The binder covered a patch of sulfite reductase from an unclassified Thermopetrobacter where helices and their flanking loops presented charged side chains, hydrophobic groups and exposed backbone. It was a 78-residue minibinder that met this surface with its first two helices and the loop between them. All structures and binding outcomes described here were computational estimates, and none was measured.

Target sequence: MPTTIQHIIHPGATSDTPEFPDAPPEWSPAMAVERAKELGIEMTDEIREVIRVLQGAYRDEPEPPLRRLHDALEGRFAKQGGVKHLYAVFGRGPITAGCYLAGLQPPAGAVDQGFGSVA

Starting binder sequence: MSEEEKREVERLYDEFYLEAFYAYILMFPGASSRELTDIIKSILKNIGEVAEREGVSLIEALERQIEIAREAARAAEQ

Here is the predicted structure of the unmutated complex.
């Protein structure tokens, strides 16, 4: 039985989270917070923006190569120092961790690295 | 190249991109994120010529570059 109004109001929509317009159907912001806690990452507005960028990339291309995700993050965060900055923010490789927070399967090139390695 | 080999090359491109970027963050702390990605893209652009010059397959050339990046990261972490 749903315990919040959000659980009741999502009839047939692809996303009812305006903050995350490209969210996958089964993803929620609460899931991201739980996963961030699991990884020891603080859920900040900047981390939320990383999630939005990644979800958008997967909306545009279902199986984007890692290079595509890297370029998207580089462009969005250029003024903050690009992907290099995101390594510091995440304390680890931001693409694999970011995909985990965003409810996305990471690219094949990142699969063998696992969480918290070099991705 | 077969379709399977083409997919493996694309996967290895991504793996090199990842491993090299991490290694280069450690090796070149003064370099910008853009400068590091530009270096990586240049290496990948020329990898076919490197493979031909060394007399090895594209896959083997990429695997060698990935291992070089991993060794560099391990050395820089010390």
């Amino acid at each position: 039985m749903p315990t919040t109004i959000q659980h009741i109001i999502h009839p047939g929509a692809t996303s009812d989270t305006p903050e995350f317009p490209d969210a996958p159907p089964e993803w929620s912001p609460a899931m991201a917070v739980e996963r961030a806690k699991e990884l020891g990452i603080e859920m900040t507005d900047e981390i939320r923006e990383v999630i939005r960028v990644l979800q958008g990339a997967y909306r545009d291309e279902p199986e984007p190569p890692l290079r595509r995700l890297h370029d998207a993050l580089e462009g969005r965060f250029a003024k903050q120092g690009g992907v290099k900055h995101l390594y510091a923010v995440f304390g680890r490789g931001p693409i694999t961790a970011g995909c985990y927070l965003a409810g996305l399967q990471p690219p094949a090139g990142a699969v063998d690295q696992g969480f918290g390695s070099v991705a | 190249m077969s379709e399977e080999e083409k997919r493996e090359v694309e996967r290895l491109y991504d793996e090199f991109y990842l491993e090299a970027f991490y290694a280069y963050i450690l090796m070149f702390p003064g370099a910008s994120s853009r400068e590091l990605t530009d270096i990586i893209k240049s290496i990948l652009k020329n990898i076919g010529e490197v493979a031909e010059r060394e007399g090895v397959s594209l896959i083997e050339a990429l695997e060698r570059q990935i291992e070089i990046a991993r060794e560099a990261a391990r050395a820089a972490e010390q």

Each trial made several replacements in the current lead, meaning the best design so far, and was judged against it. Replacements always refer to the binder, and the starting design served as the first lead.

## Trial 1

In Tyr24→Val + Ser33→Asp + Arg34→Glu, the best-connected original residue was Ser33, which hydrogen-bonded to target Glu74 and the backbone of Val83 and Lys84. Arg34 bonded to Glu74 through its backbone, while Tyr24 had no stable contact. Predicted binding was greatly reduced, and no reliable pose emerged. Aspartate beside the target's Glu74 probably turned a hydrogen bond into charge repulsion.

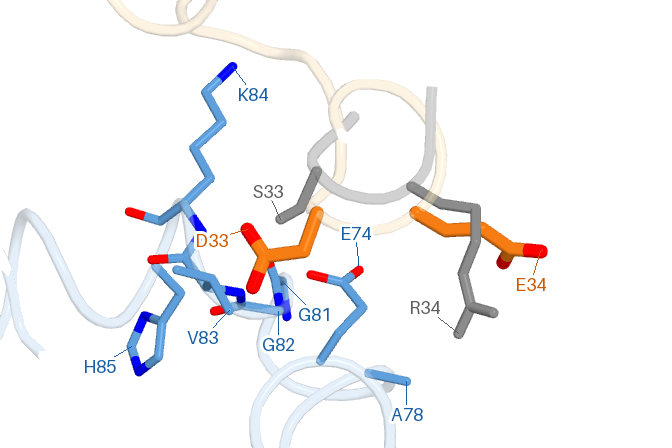
Ser33→Asp and Arg34→Glu are overlaid on the earlier pose near target Glu74, Val83 and Lys84, with old side chains gray, new ones orange and target residues blue. Only one of the repeated predictions is pictured each time, with dashes for its possible hydrogen bonds; a bond that most other predictions lack is treated as absent in the text.

## Trial 2

Tyr13→Leu + Glu19→Asn + Phe21→Leu altered the first helix. Tyr13 had rested on target Arg67, Glu19 had grazed Val118, and Phe21 had nestled among His70, Val83, Lys84 and Tyr87. The combination was computed to be strongly unfavorable. The binder could not be placed with confidence, perhaps because leucine filled the phenyl ring's site poorly.

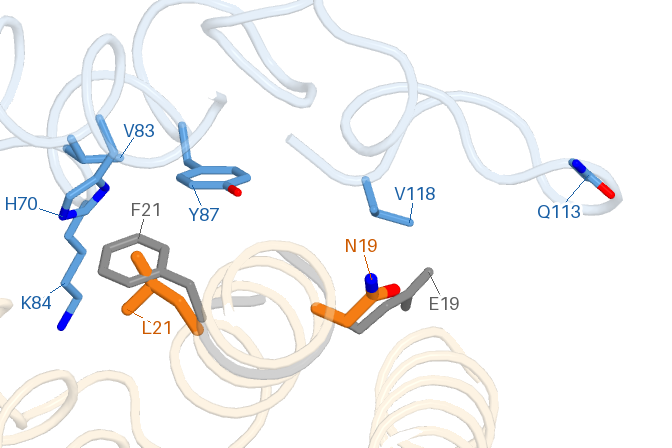
Phe21→Leu and Glu19→Asn appear with target His70, Val83, Tyr87 and Val118.

## Trial 3

Before Tyr13→Phe + Leu18→Glu + Lys41→Tyr, Tyr13 touched target Arg67, Leu18 lay against Leu66, Ala110, Val118 and Ala119, and Lys41 formed a salt bridge with Asp71. A much weaker binder was expected. In a different pose, Phe13 met target Phe115, Glu18 hydrogen-bonded to Ile95 and Thr96, and Tyr41 reached Arg67. Putting a charge into a hydrophobic contact while removing a salt bridge may have destabilized the original arrangement.

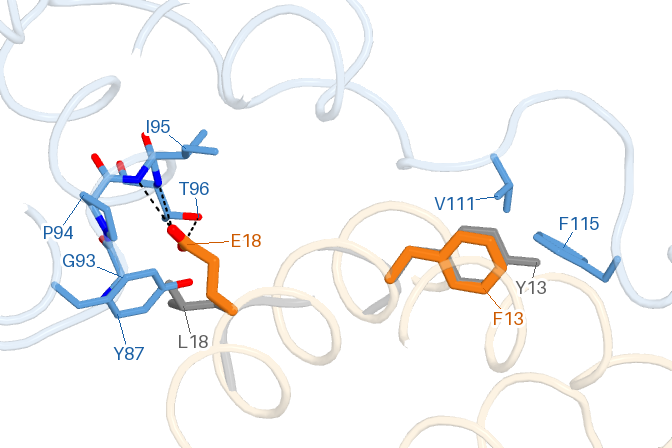
Leu18→Glu and Tyr13→Phe appear near target Ile95, Thr96 and Phe115, with the old binder overlaid on the new pose.

## Trial 4

Glu10→Gln + Tyr17→Phe + Leu18→Ile involved a salt bridge to target Arg67, a ring against Leu66, Arg67 and His70, and the hydrophobic contact around Ala110, respectively. Predicted binding fell sharply, leaving no dependable pose. Although chemically conservative, the replacements removed a charge and a hydroxyl and moved a side-chain branch, any of which could have mattered.

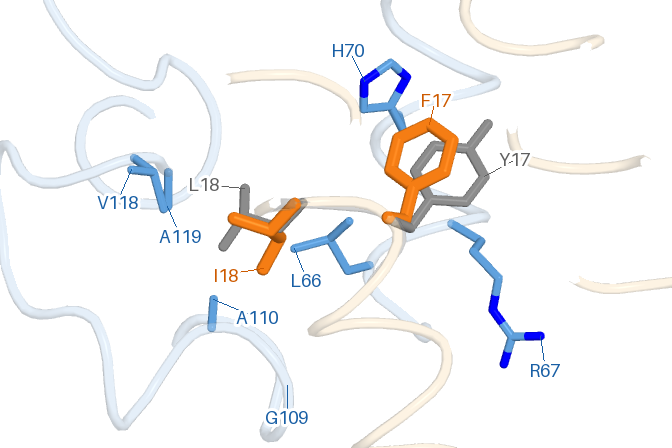
Leu18→Ile and Tyr17→Phe are overlaid on the earlier pose near target Leu66, Arg67, His70 and Ala110.

## Trial 5

Next came Glu10→Gln + Phe21→His + Tyr22→Phe. Glu10 had paired with target Arg67, Phe21 had occupied the site between His70 and Tyr87, and Tyr22 had touched Val118. The result was computed to be highly unfavorable, and the pose was uncertain. The smaller, more polar histidine ring plausibly made a poor substitute for phenylalanine.

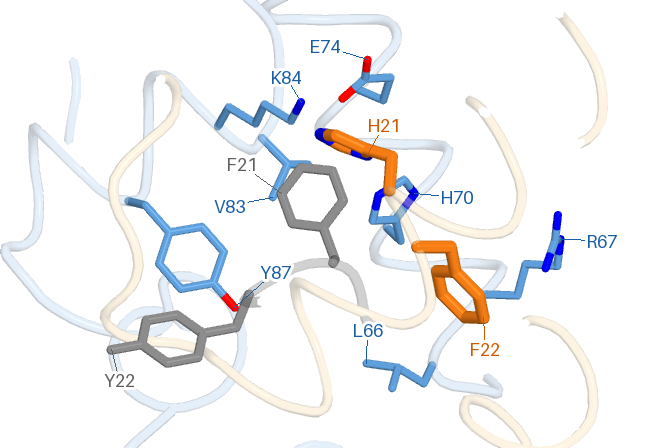
Phe21→His and Tyr22→Phe appear with target His70, Val83, Lys84 and Tyr87.

## Trial 6

Glu10→Met + Arg34→Met + Lys41→Phe exchanged charged residues for hydrophobic ones. Glu10 and Lys41 had formed salt bridges with target Arg67 and Asp71, and the Arg34 backbone had bonded to Glu74. Predicted binding was reduced. The pose shifted, with Met34 against target Glu74, Phe41 against Arg67 and Met10 lacking a steady partner. The new packing apparently did not repay the lost charge pairs.

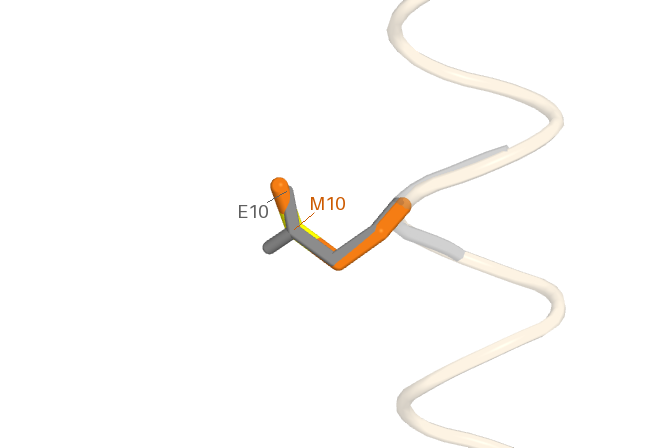
Glu10→Met is shown with the old binder overlaid on the new pose and no target residue close enough to draw.

## Trial 7

Tyr17→Phe + Ile25→Val trimmed two side chains, the first lying against target Leu66, Arg67 and His70, the second against Lys84 and Tyr87. The variant was expected to bind far more weakly. The binder shifted, and neither new residue kept a stable contact. This suggested that the tyrosine hydroxyl, isoleucine's extra carbon or both helped seat the helix.

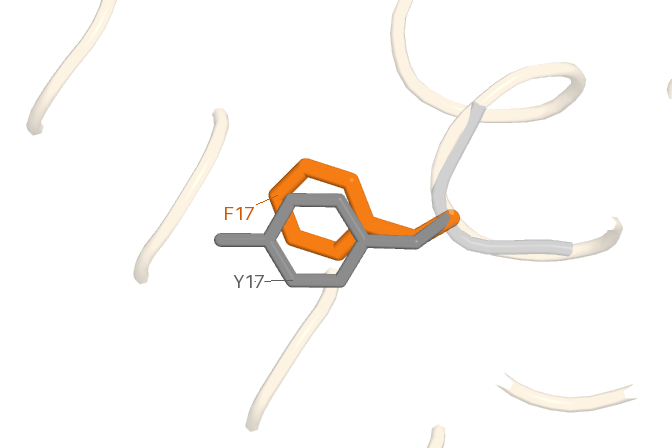
Tyr17→Phe is shown with the old binder overlaid on the new pose and no target residue within drawing range.

## Trial 8

In Asp14→Ser + Phe21→Tyr, the original aspartate formed a salt bridge with target Arg67 and hydrogen-bonded to the backbone of Leu66 and Arg67, while Phe21 sat between His70 and Tyr87. Predicted binding was greatly reduced. Tyr21 retained the ring contacts and added a bond to the target's Lys84 backbone, but Ser14 only brushed Leu66, and binder Glu10 and Tyr13 lost Arg67. Removing the aspartate was therefore the likelier cause.

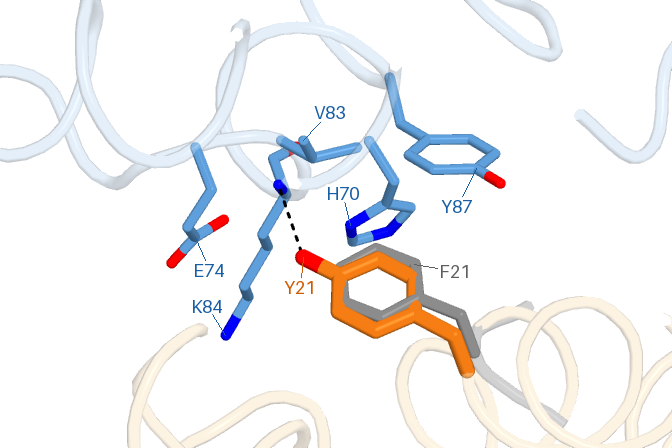
Phe21→Tyr appears among target His70, Val83, Lys84 and Tyr87.

## Trial 9

Tyr13→Glu + Leu18→Gln replaced the ring on target Arg67 and the hydrophobic side chain against Leu66, Ala110, Val118 and Ala119. Predicted binding improved, and this variant became the current lead. Glu13 took over the Arg67 salt bridge from Glu10, Gln18 stayed against target Leu66 and Ala110, and binder Thr37 gained a hydrogen bond to His70. A better-placed charge pair may have helped, although neither replacement was tested alone.

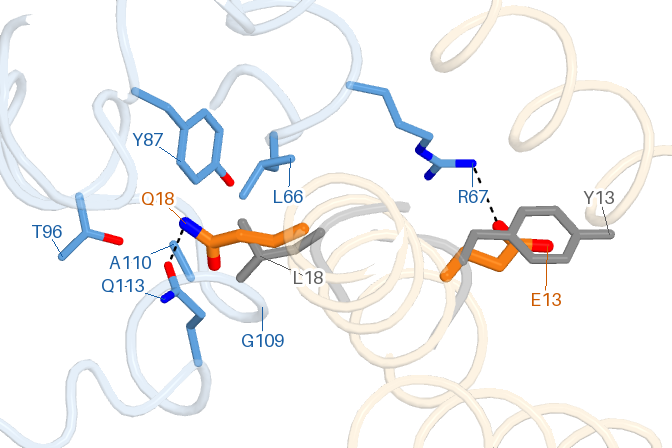
Leu18→Gln and Tyr13→Glu appear with target Leu66, Arg67 and Ala110.

## Trial 10

Glu13→Phe + Gln18→Glu + Phe21→Met changed the new partner of target Arg67, the amide beside Leu66 and Ala110, and the ring between His70 and Tyr87. These were computed to be strongly unfavorable together. Phe13 merely grazed target Val111, Glu18 bonded to Ile95 and Thr96, and Met21 kept only Tyr87. Losing both the salt bridge and the aromatic packing probably outweighed the new bonds.

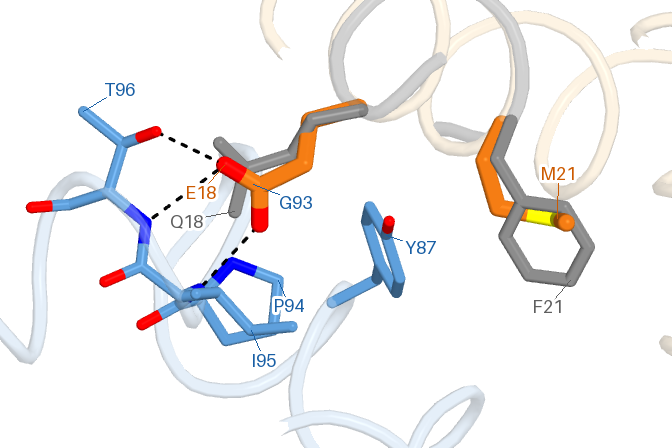
Gln18→Glu and Phe21→Met appear near target Tyr87, Ile95 and Thr96, with the old binder overlaid on the new pose.

## Trial 11

Before Glu10→Tyr + Ile25→Glu, Glu10 only skimmed target Arg67, whereas Ile25 leaned on Lys84 and Tyr87. Predicted binding dropped steeply, and no trustworthy pose was found. Despite the target's nearby lysine, position 25 may have needed nonpolar bulk, since lysine also offers a hydrocarbon stem for packing.

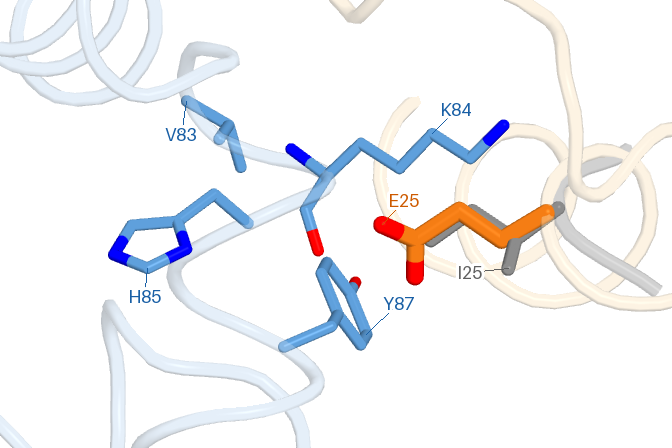
Ile25→Glu is overlaid on the earlier pose near target Lys84 and Tyr87.

## Trial 12

Asp14→Lys + Phe28→Leu + Gly30→Ser reversed the charge facing target Arg67 and altered two loop residues that lightly touched Lys84. The variant was expected to be a far weaker binder, and its placement was unresolved. Lysine could not accept the backbone hydrogen bonds that aspartate had, and it probably repelled Arg67. The loop replacements may also have contributed.

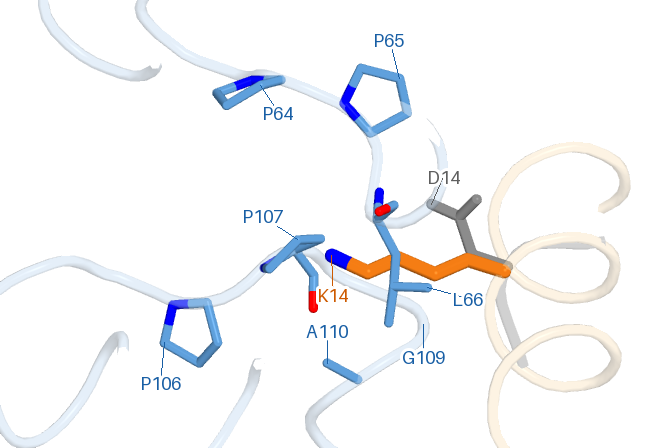
Asp14→Lys is overlaid on the earlier pose near target Pro65, Leu66 and Gly109.

## Trial 13

Of the residues changed by Arg34→Glu + Ile40→Ala + Gln65→Met, only Arg34 had a stable contact, its backbone bond to target Glu74. The set was computed to be favorable and was carried into the current lead. Glu34 kept that bond, Ala40 and Met65 made no steady contact, and binder Tyr17 lost a hydrogen bond to target Asp71. The contacts did not explain the gain. Tolerance of Glu34 did, however, point toward the other replacements as the trouble in trial 1.

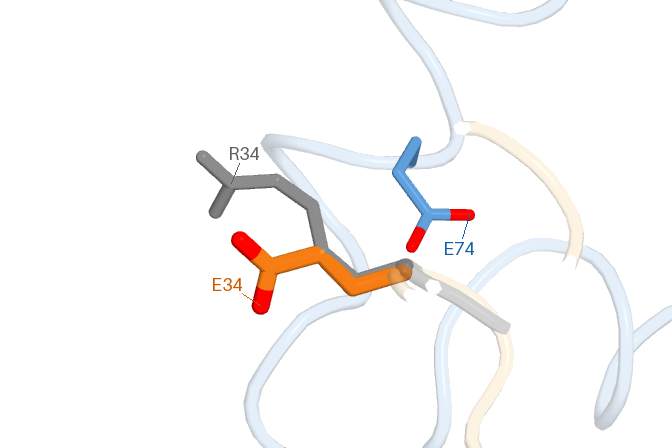
Arg34→Glu appears beside target Glu74.

## Trial 14

Glu15→Val + Arg70→Leu concerned target Val111, which binder Glu15 rested against and binder Arg70 scarcely reached. Predicted binding was essentially unchanged, so the current lead stayed. Val15 touched target Gly109 and Val111, while Leu70 had no regular partner. Binder Glu19 gained a bond to target Gln113, but Asp14 lost one to the Arg67 backbone, so gains and losses may have cancelled.

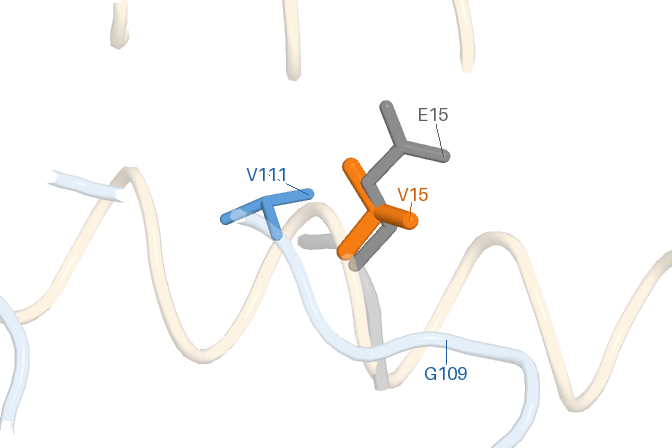
Glu15→Val appears with target Gly109 and Val111.

## Trial 15

Glu10→His + Ser33→Gln + Leu36→Tyr replaced the serine bonded to target Glu74, Val83 and Lys84, along with residues marginally touching Arg67 and Lys84. Predicted binding was severely reduced, with no credible pose. Glutamine was probably too long to reproduce serine's close approach to the target backbone.

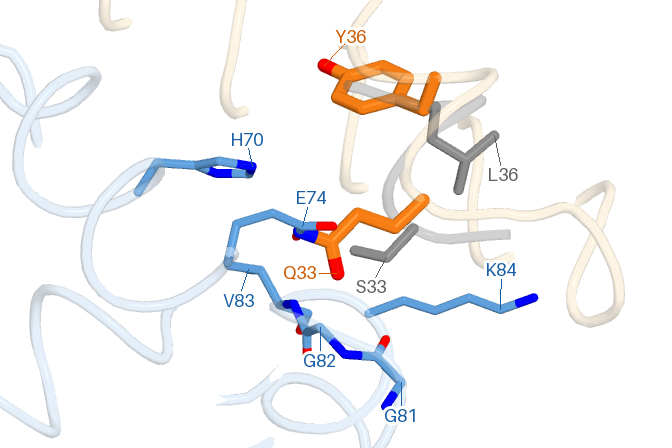
Ser33→Gln and Leu36→Tyr are overlaid on the earlier pose near target Glu74, Gly82 and Lys84.

## Trial 16

In Glu10→Asp + Glu13→Phe + Glu34→Asp, the first glutamate had grazed target Arg67, the second had formed a salt bridge with it, and the third had made a backbone bond to Glu74. Much weaker binding was expected, and the binder found no reliable position. As in trial 10, losing the Glu13 charge pair was a plausible cause.

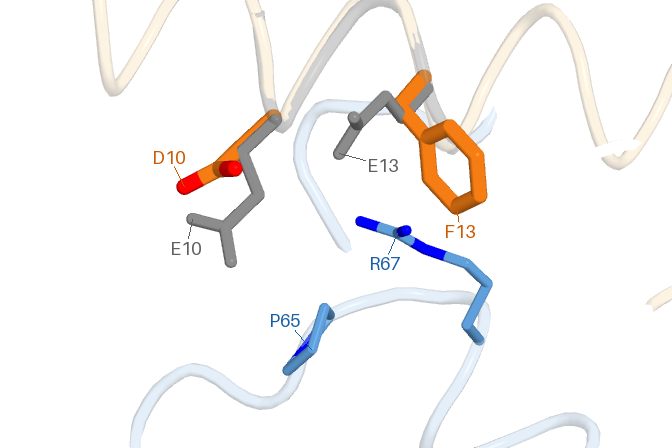
Glu13→Phe and Glu10→Asp are overlaid on the earlier pose near target Pro65 and Arg67.

## Trial 17

Ser33→Asn + Leu44→Gly changed the serine tucked against target Glu74, Gly82 and Lys84 and a leucine that hardly touched Arg67. The pair was computed to be very unfavorable, with no well-defined pose. All three larger residues at position 33 had now accompanied large losses, suggesting a tight site, though glycine could also have destabilized the second helix.

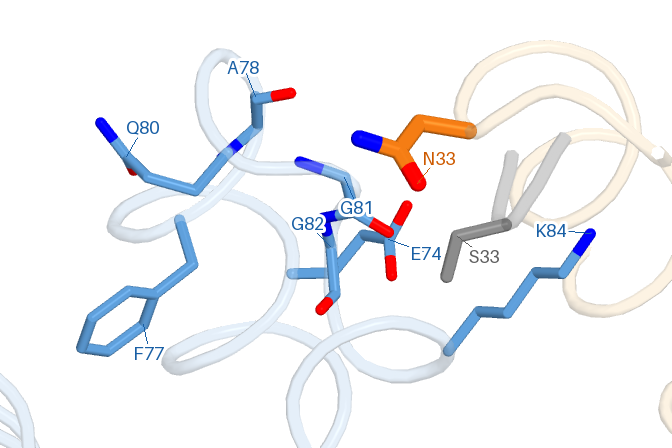
Ser33→Asn is overlaid on the earlier pose near target Glu74, Gly82 and Lys84.

## Trial 18

Gln18→Glu + Tyr22→Lys introduced two charges. In the current lead, Gln18 touched target Leu66 and Ala110 and hydrogen-bonded to Gln113, while Tyr22 lay on Tyr87. Predicted binding was reduced. Glu18 kept Leu66 but exchanged Ala110 and Gln113 for Val111, bonding to its backbone, and Lys22 still touched Tyr87. A neutral residue seemed better suited to position 18, consistent with trials 3 and 10, although the lost ring could also have mattered.

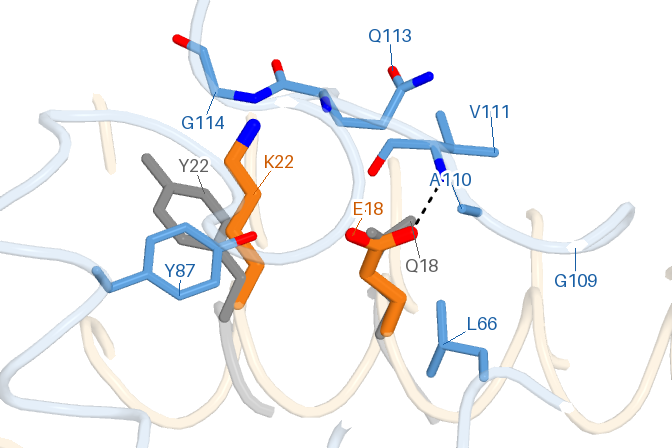
Gln18→Glu and Tyr22→Lys appear with target Leu66, Tyr87, Val111 and Gln113.

## Trial 19

Phe21→Tyr + Thr37→Ile altered the ring between target His70 and Tyr87 and the threonine hydrogen-bonded to His70. Predicted binding stayed about the same, and the current lead was retained. Tyr21 preserved the packing and bonded to the target's Lys84 backbone, while Ile37 lay against His70 and Glu74. Hydrogen bonds lost at binder positions 14, 33 and 37 may have offset these gains. Tolerance of tyrosine further implicated Asp14→Ser in trial 8.

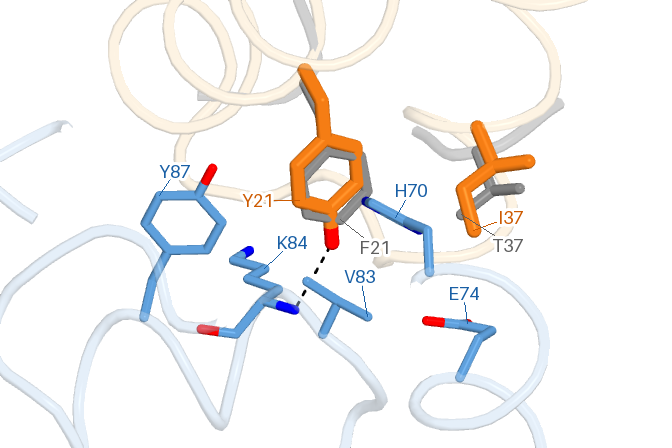
Phe21→Tyr and Thr37→Ile appear with target His70, Glu74, Lys84 and Tyr87.

## The resulting design

The best design came from trial 13 and carried Tyr13→Glu + Leu18→Gln + Arg34→Glu + Ile40→Ala + Gln65→Met. It had a confidently modelled interface and was expected to be a much stronger binder than the starting design.

Final binder sequence: MSEEEKREVERLEDEFYQEAFYAYILMFPGASSEELTDIAKSILKNIGEVAEREGVSLIEALERMIEIAREAARAAEQ

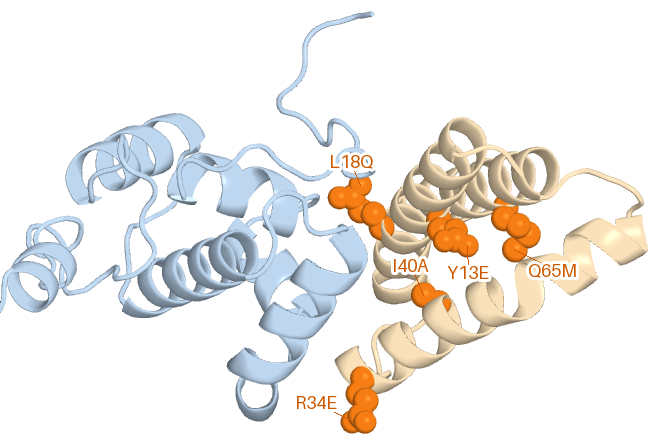
The whole final complex shows the target in pale blue and the binder in pale orange, with side chains that differ from the start as orange spheres.

Because replacements always came in groups, the preferences of individual positions remained inferences. Along the binder's first helix, the predictions favored acidic residues at 13 and 14 to engage target Arg67, with Asp14 also holding the adjacent backbone. They favored tyrosine at 17 against target His70 and neutral glutamine at 18 beside Leu66, Ala110 and Gln113. Position 21 suited phenylalanine, or apparently tyrosine, among target His70, Val83, Lys84 and Tyr87, supported by nonpolar isoleucine at 25.

On the second helix, the predictions favored a small serine at 33 bonded to target Glu74 and the nearby backbone, and lysine at 41 opposite Asp71. Binder positions 15, 34 and 37 tolerated some change. The replacements to avoid, judging by predicted binding, were those that removed the salt bridges at 13, 14 or 41, put an acid at 18 or 25, trimmed Tyr17 or Ile25, gave up the six-membered ring at 21, or enlarged Ser33.